# Fitting a helical minibinder to a pentapeptide repeat protein

A surface that mixes aromatic rings with charged and polar groups asks a binder to cover the greasy parts without stranding the rest. The loops of a pentapeptide repeat-containing protein from Methylophaga posed this problem for a 72-residue minibinder. All structures and binding outcomes here were predicted by computer, not measured.

Target sequence: MKSMVIITALSLCSTAAFAYDKIYLKRLLEQNQCHHCDLSEAPLENHDLQGADMSEANLKGIILTNANVKGAWFTHSRMHGAQLEGANLSNSLMDYTQLIDANLKNATLDGAHLIFSDMSGADLTGASMIGVHDRGIKFCNTTMPDGTVNNDGC

Starting binder: DERREELIEMIRAAAYVLQTYITKYNAYSNDIDDYMKDLYKYLDALEAGEDVDEEKVEKIVEEVFEKYGKDQ

The two are predicted to dock like this:
């Protein structure tokens, strides 16, 4: 019986998780604008980014914990796993945004636009959502502000 | 490819007009929502390499500029 050794090659080239480029971070901090940028996993906790343009961007795993992002643009951005605990997202534009698995605990979303956003797996525990524009939000395994799980869009 | 990029740029310009209008006027309407939805559906298709109805894209872009672009 011939024994065949099959070498399973583990891919050492990870292309699925991008660390942000320092040039984009510098542009955001200096100009408050980073449309169509790669800010994945960018460390922006406690930053003041009021009115910043981060639309159509790669924001996967972005760290905005306790940041001021009031009135910022996130429209059509990818925010999978974004860390937004305690962030001020009041009046922000998040239409058509992928907030899949985002941590939104205790965030302030008052007056935000979330039209056709995907909040599957997001945690909104303790978040404020007064006056949100909420047409077409997808809720699937979503923890709502009161701690209950919403599966209406599964 | 050159035409695909042109359509993508037109859609992005229209979306920028809508975002600016929403921000300036604190606007909310089903018409704005529907334009935004249509623009991003076409953008997603184009970025995936799919063909789109170019005349419909141009018409939507034109309507957005006509209705919301005059104050900019």
């Amino acid at each position: 019986m011939k024994s065949m050794v099959i070498i399973t090659a583990l891919s050492l080239c990870s292309t699925a998780a991008f660390a942000y480029d320092k040039i984009y971070l510098k542009r955001l901090l200096e100009q408050n604008q980073c449309h169509h940028c790669d800010l994945s996993e960018a460390p922006l906790e406690n930053h003041d980014l009021q009115g910043a343009d981060m639309s159509e961007a790669n924001l996967k795993g972005i760290i905005l914990t306790n940041a001021n992002v009031k009135g910022a643009w996130f429209t059509h951005s990818r925010m999978h796993g974004a860390q937004l605990e305690g962030a001020n997202l009041s009046n922000s534009l998040m239409d058509y945004t992928q907030l899949i698995d985002a941590n939104l605990k205790n965030a302030t979303l008052d007056g935000a636009h979330l039209i056709f956003s995907d909040m599957s797996g997001a945690d909104l525990t303790g978040a404020s959502m007064i006056g949100v524009h909420d047409r077409g939000i997808k809720f699937c395994n979503t923890t709502m502000p009161d701690g209950t799980v919403n599966n209406d869009g599964c | 490819d050159e035409r695909r990029e042109e359509l993508i740029e037109m859609i992005r310009a229209a979306a920028y007009v809508l975002q600016t209008y929403i921000t300036k006027y604190n606007a909310y309407s089903n018409d704005i929502d529907d334009y935004m939805k249509d623009l991003y559906k076409y953008l997603d298709a184009l970025e995936a390499g799919e063909d789109v109805d170019e005349e419909k894209v141009e018409k939507i872009v034109e309507e957005v500029f006509e209705k919301y672009g005059k104050d900019q």

Initially, binder helix 1 lay against target W73, T75 and L93, while helix 2 reached target H76, Y96, I115, F116 and R135. Each candidate carried script-chosen replacements in the template, meaning the best design so far.

## Helix 1 and the target's E56–H76 region

Candidate 1, Q19→M with M36→T, ranked better and became the template. Methionine gave up glutamine's hydrogen bond to target T75 but still lay against W73, T75 and L93, and also reached S55. A flexible nonpolar chain may have suited this patch, although binder T36, grazing target D95, could have contributed.

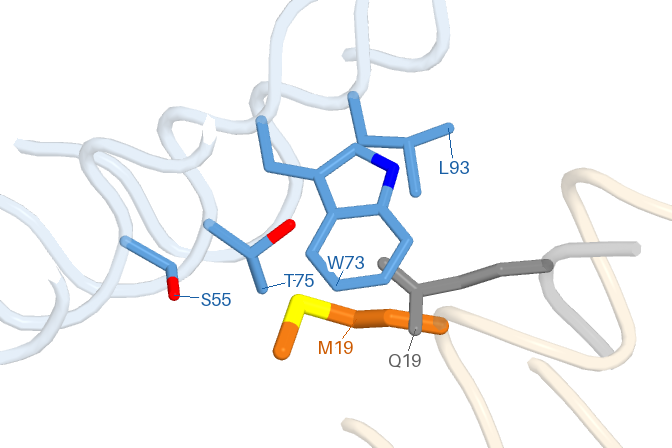
Q19→M beside target S55, W73, T75 and L93, with the old side chain gray, the new orange and the target blue. Each close-up shows one of several predicted models, with close polar atoms joined by dashes; the description keeps to bonds found in a majority of the models.

Candidate 2 combined A13→E, L43→I and D44→E and ranked far worse. Binder L43 had rested on target H76, D44 had hydrogen-bonded to it, and A13 had lacked a steady partner. The candidate could not be placed reliably, so disruption around H76 was only an inference.

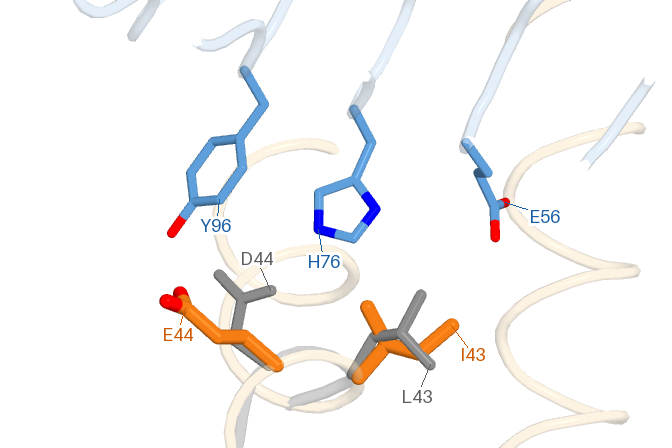
D44→E and L43→I near target E56, H76 and Y96, overlaid on the earlier pose.

With E9→S and A15→I, candidate 3 came out far behind in the prediction. Neither position changed its own contacts, but binder R12 stopped packing against target E56, and binder L43 against target H76. The bulkier isoleucine may have shifted the helices.

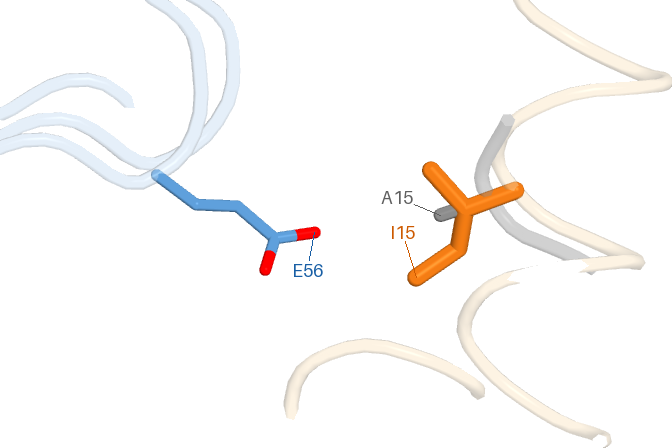
A15→I beside target E56.

## Helix 2 from target R135 to Y96

Candidate 4 carried N30→D, D34→Q and K41→L and ranked far worse, with no dependable binding geometry. Binder D34 had formed a salt bridge with target R135, while binder N30 and K41 had only brushed the target. Neutral glutamine could not supply that charge pairing, a possible cause.

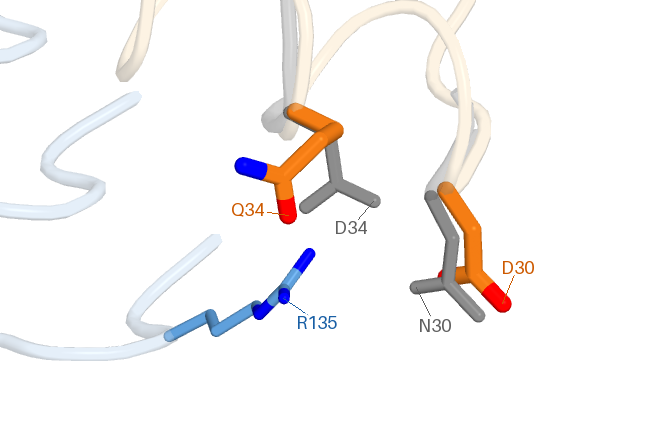
D34→Q and N30→D near target R135, overlaid on the earlier pose.

D34→A, Y40→A and K41→M put candidate 5 far behind. Its placement was uncertain, but the alanines removed both the acid facing target R135 and the ring that had covered target E56, T75, H76 and Y96. Either loss could have mattered.

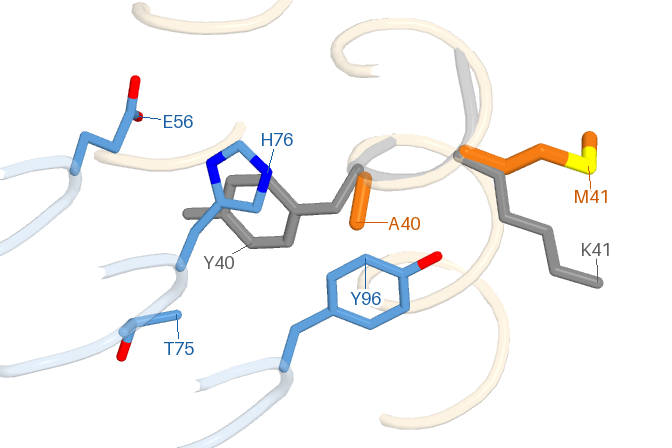
Y40→A and K41→M near target E56, T75, H76 and Y96, overlaid on the earlier pose.

Candidate 6, with N30→D, D34→N and L43→K, also ranked far worse. Position 43 traded packing against target H76 for a salt bridge to target E56, against which binder R12 no longer packed. Binder N34 merely grazed target R135, and D30 had no steady partner. The new salt bridge apparently did not offset these losses.

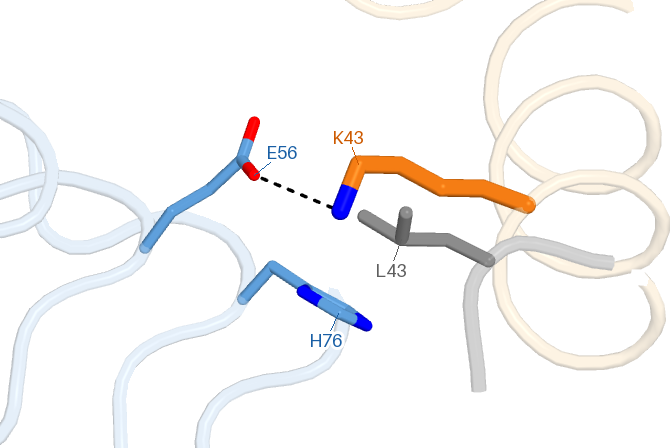
L43→K beside target E56 and H76.

## The target's W73 patch and the binder's loop

Candidate 7 made the reversions M19→Q and T36→M, added Y25→F, and came out far behind. Binder Q19 regained its hydrogen bond to target T75, and M36 settled against the same residue. Position 25 had no steady target contact either way, so the contacts did not explain so large a drop.

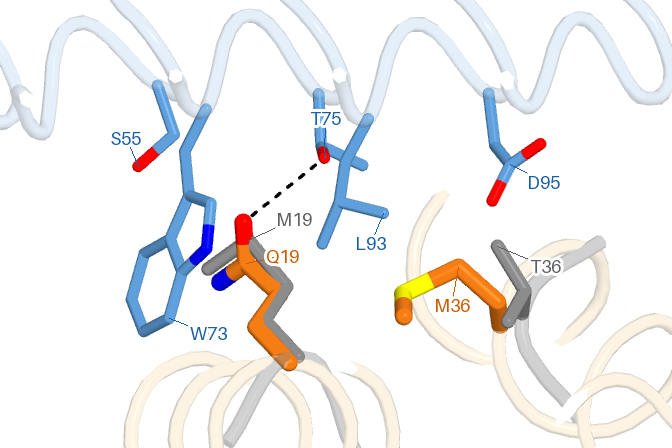
M19→Q and T36→M among target S55, W73, T75, L93 and D95.

T20→R, Y28→G and D31→E brought candidate 8 out ahead, making it the template. Binder R20 lay against target W73, which threonine had only skimmed. Glycine gave up the packing against target H133, E31 stayed off the interface, and binder N30 gained a backbone hydrogen bond to target R135. Arginine's reach or a more flexible loop may have helped.

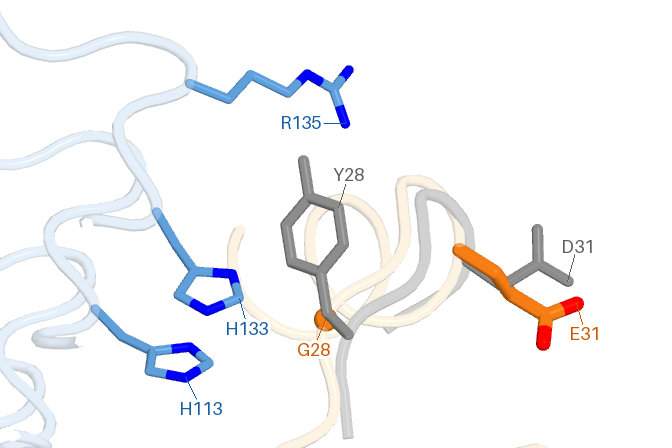
Y28→G and D31→E with target H113, H133 and R135.

Candidate 9 introduced R12→P, M19→F and L43→I and ranked far worse, without a trustworthy pose. Binder R12 had bonded to target H36 and E56. Proline may have distorted helix 1, or the rigid phenylalanine may have crowded methionine's place beside target W73.

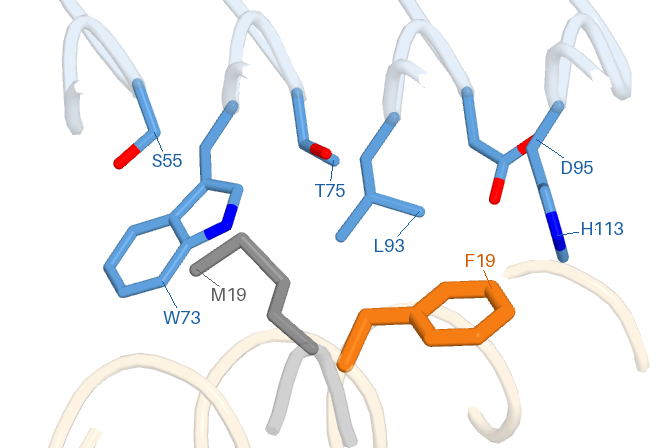
M19→F among target S55, W73, T75, L93, D95 and H113.

Candidate 10, bearing M19→Q, R20→T and N30→E, ranked about level and was not kept. Binder Q19 hydrogen-bonded to target T75, while T20 lost most contact with target W73. Binder E30 retained the backbone bond to target R135 and packed against it. Gains and losses may have cancelled, and glutamine at 19 was tolerable in this setting.

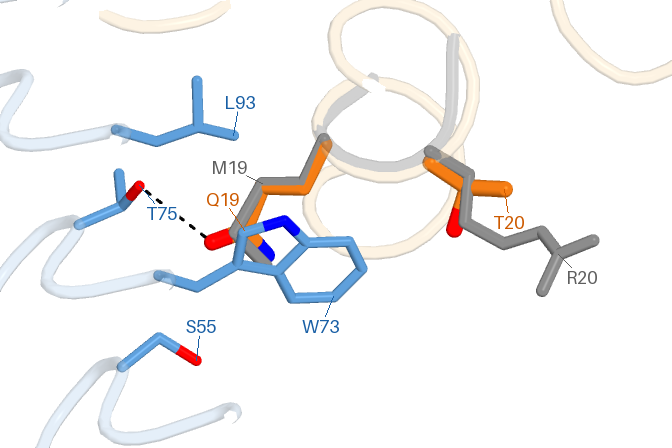
M19→Q and R20→T beside target S55, W73, T75 and L93.

## Target L93, I115 and F116

I22→Q, D33→F and D44→L left candidate 11 far behind, with no reliable placement. Binder I22 had contacted target L93 and H113, D33 had paired with target R135 while resting on I115, and D44 had bonded to target H76. Swapping polar and nonpolar character plausibly spoiled these matches.

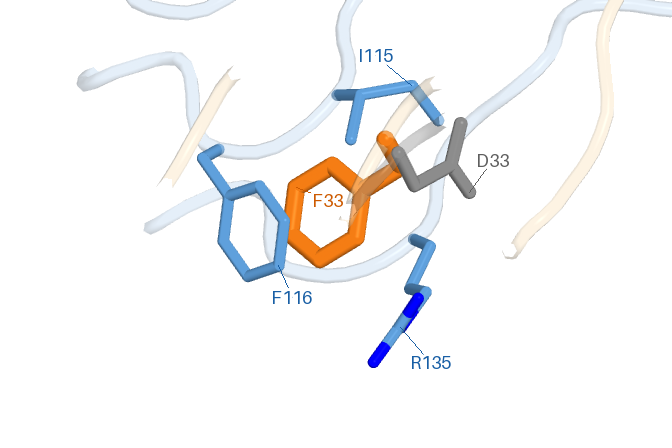
D33→F near target I115, F116 and R135, overlaid on the earlier pose.

Candidate 12 joined M19→Q, G28→Y and L43→F and ranked far worse. Binder Q19 bonded to target T75, Y28 returned to target H133, and F43 lay against target H76 as leucine had. These reasonable-looking contacts left the result unexplained.

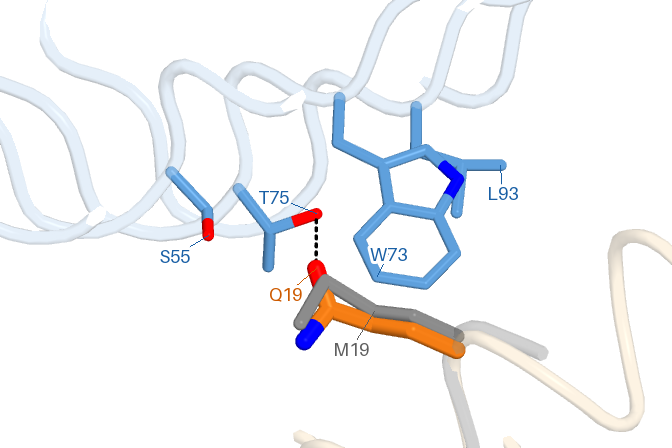
M19→Q beside target S55, W73, T75 and L93.

With R12→L, K37→M and K41→R, candidate 13 ranked better and became the template. Binder K37 had packed only against target F116, whereas methionine also covered I115 and G136. Position 41 moved from target Y96 to F116. Binder D33 exchanged its salt bridge with target R135 for a hydrogen bond to H133, and binder T36 settled against target D95. Fuller packing around F116 may have outweighed the loss of R12's bonds to target H36 and E56.

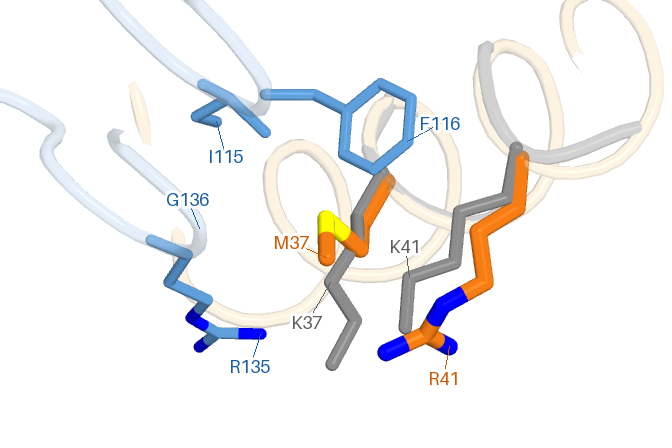
K37→M and K41→R near target I115, F116, R135 and G136, with the old binder overlaid on the new pose.

## Target W73, R135 and Y96

Candidate 14 took Y16→V, M19→G and G28→I and came out far behind. The smaller residues at 16 and 19 scarcely reached target W73, probably leaving its ring poorly covered. Binder I28 met target H133, but binder N30 lost its hydrogen bond to target R135 and D33 its packing there.

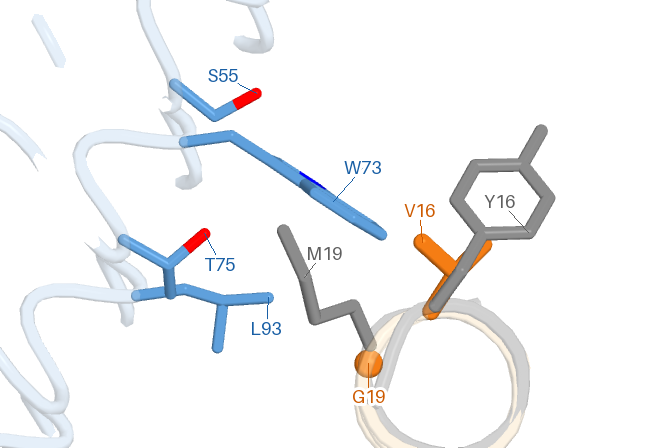
M19→G and Y16→V beside target S55, W73, T75 and L93.

Y16→V, D34→Y and L43→M gave candidate 15 a far worse ranking. Valine lost target W73, tyrosine replaced the salt bridge to target R135 with packing, and methionine left target Y96. Binder Y40 and D44 also slipped off target F116. Binder D33 regained its salt bridge to R135, apparently too little compensation.

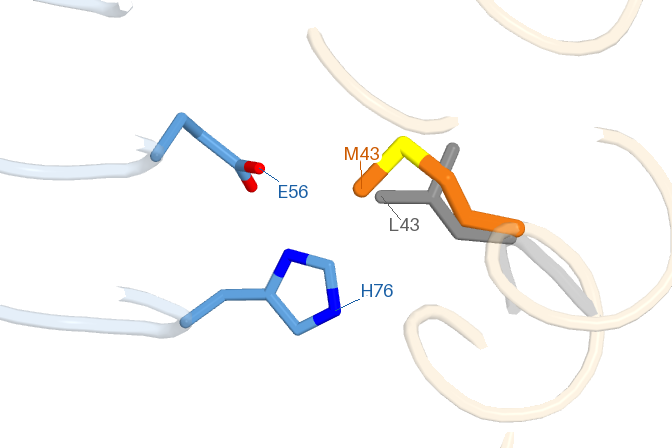
L43→M near target E56 and H76, with the old binder overlaid on the new pose.

Candidate 16 paired N30→K with D33→Q and fell far behind in the prediction. Binder N30 and D33 had hydrogen-bonded to target R135 and H133, respectively. No convincing pose emerged, but adding a positive charge and removing a negative one beside an arginine was plausibly unfavorable.

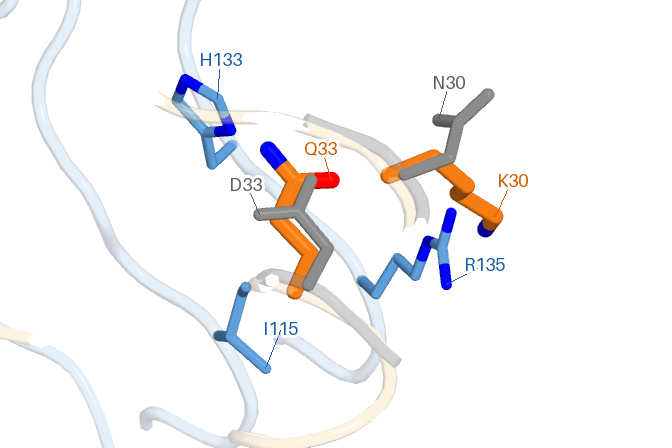
D33→Q and N30→K near target I115, H133 and R135, overlaid on the earlier pose.

Candidate 17, A27→N with Y40→F, ranked far worse and could not be docked with confidence. Binder Y40 had spanned target T75, D95, Y96 and F116, and its hydroxyl may have suited those partly polar surroundings. Alternatively, asparagine may have disturbed the loop where A27 had brushed target H113.

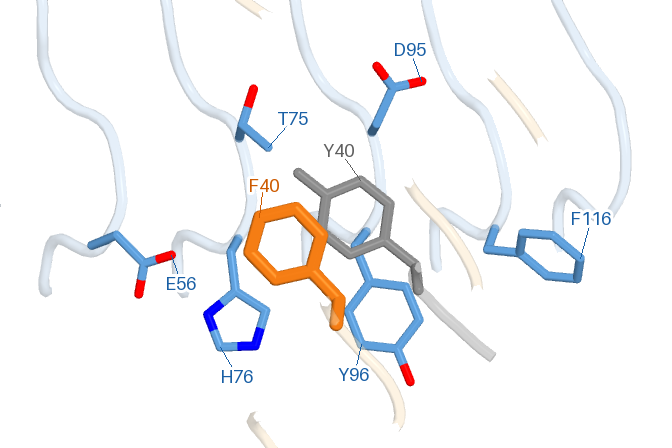
Y40→F among target E56, T75, H76, D95, Y96 and F116.

## The whole interface

Candidate 13 was the best overall, ranking far better than the start with a confidently predicted interface. It carried R12→L, Q19→M, T20→R, Y28→G, D31→E, M36→T, K37→M and K41→R.

Final binder: DERREELIEMILAAAYVLMRYITKYNAGSNEIDDYTMDLYRYLDALEAGEDVDEEKVEKIVEEVFEKYGKDQ

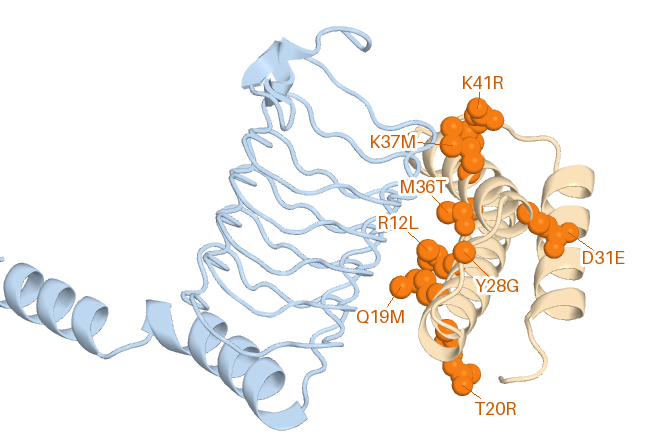
The final complex, with the target pale blue, the binder pale orange and side chains that differ from the start as orange spheres.

Because replacements came in groups, preferences at single positions remained inferences. On helix 1, the predictions favored large side chains over target W73, namely aromatic Y16, flexible M19 and long R20, with T23 supplying a hydrogen bond. They favored a small glycine at loop position 28.

On helix 2, they favored polar N30 and acidic D33 and D34 facing target H133 and R135, with nonpolar M37 and long R41 over target F116. Binder Y40, L43 and D44 surrounded target Y96, and binder E47 hydrogen-bonded to it and to target H76.

The predictions disfavored combinations that shrank binder Y16, removed the acid at 33 or 34, or replaced Y40, L43 or D44, even with a close chemical relative.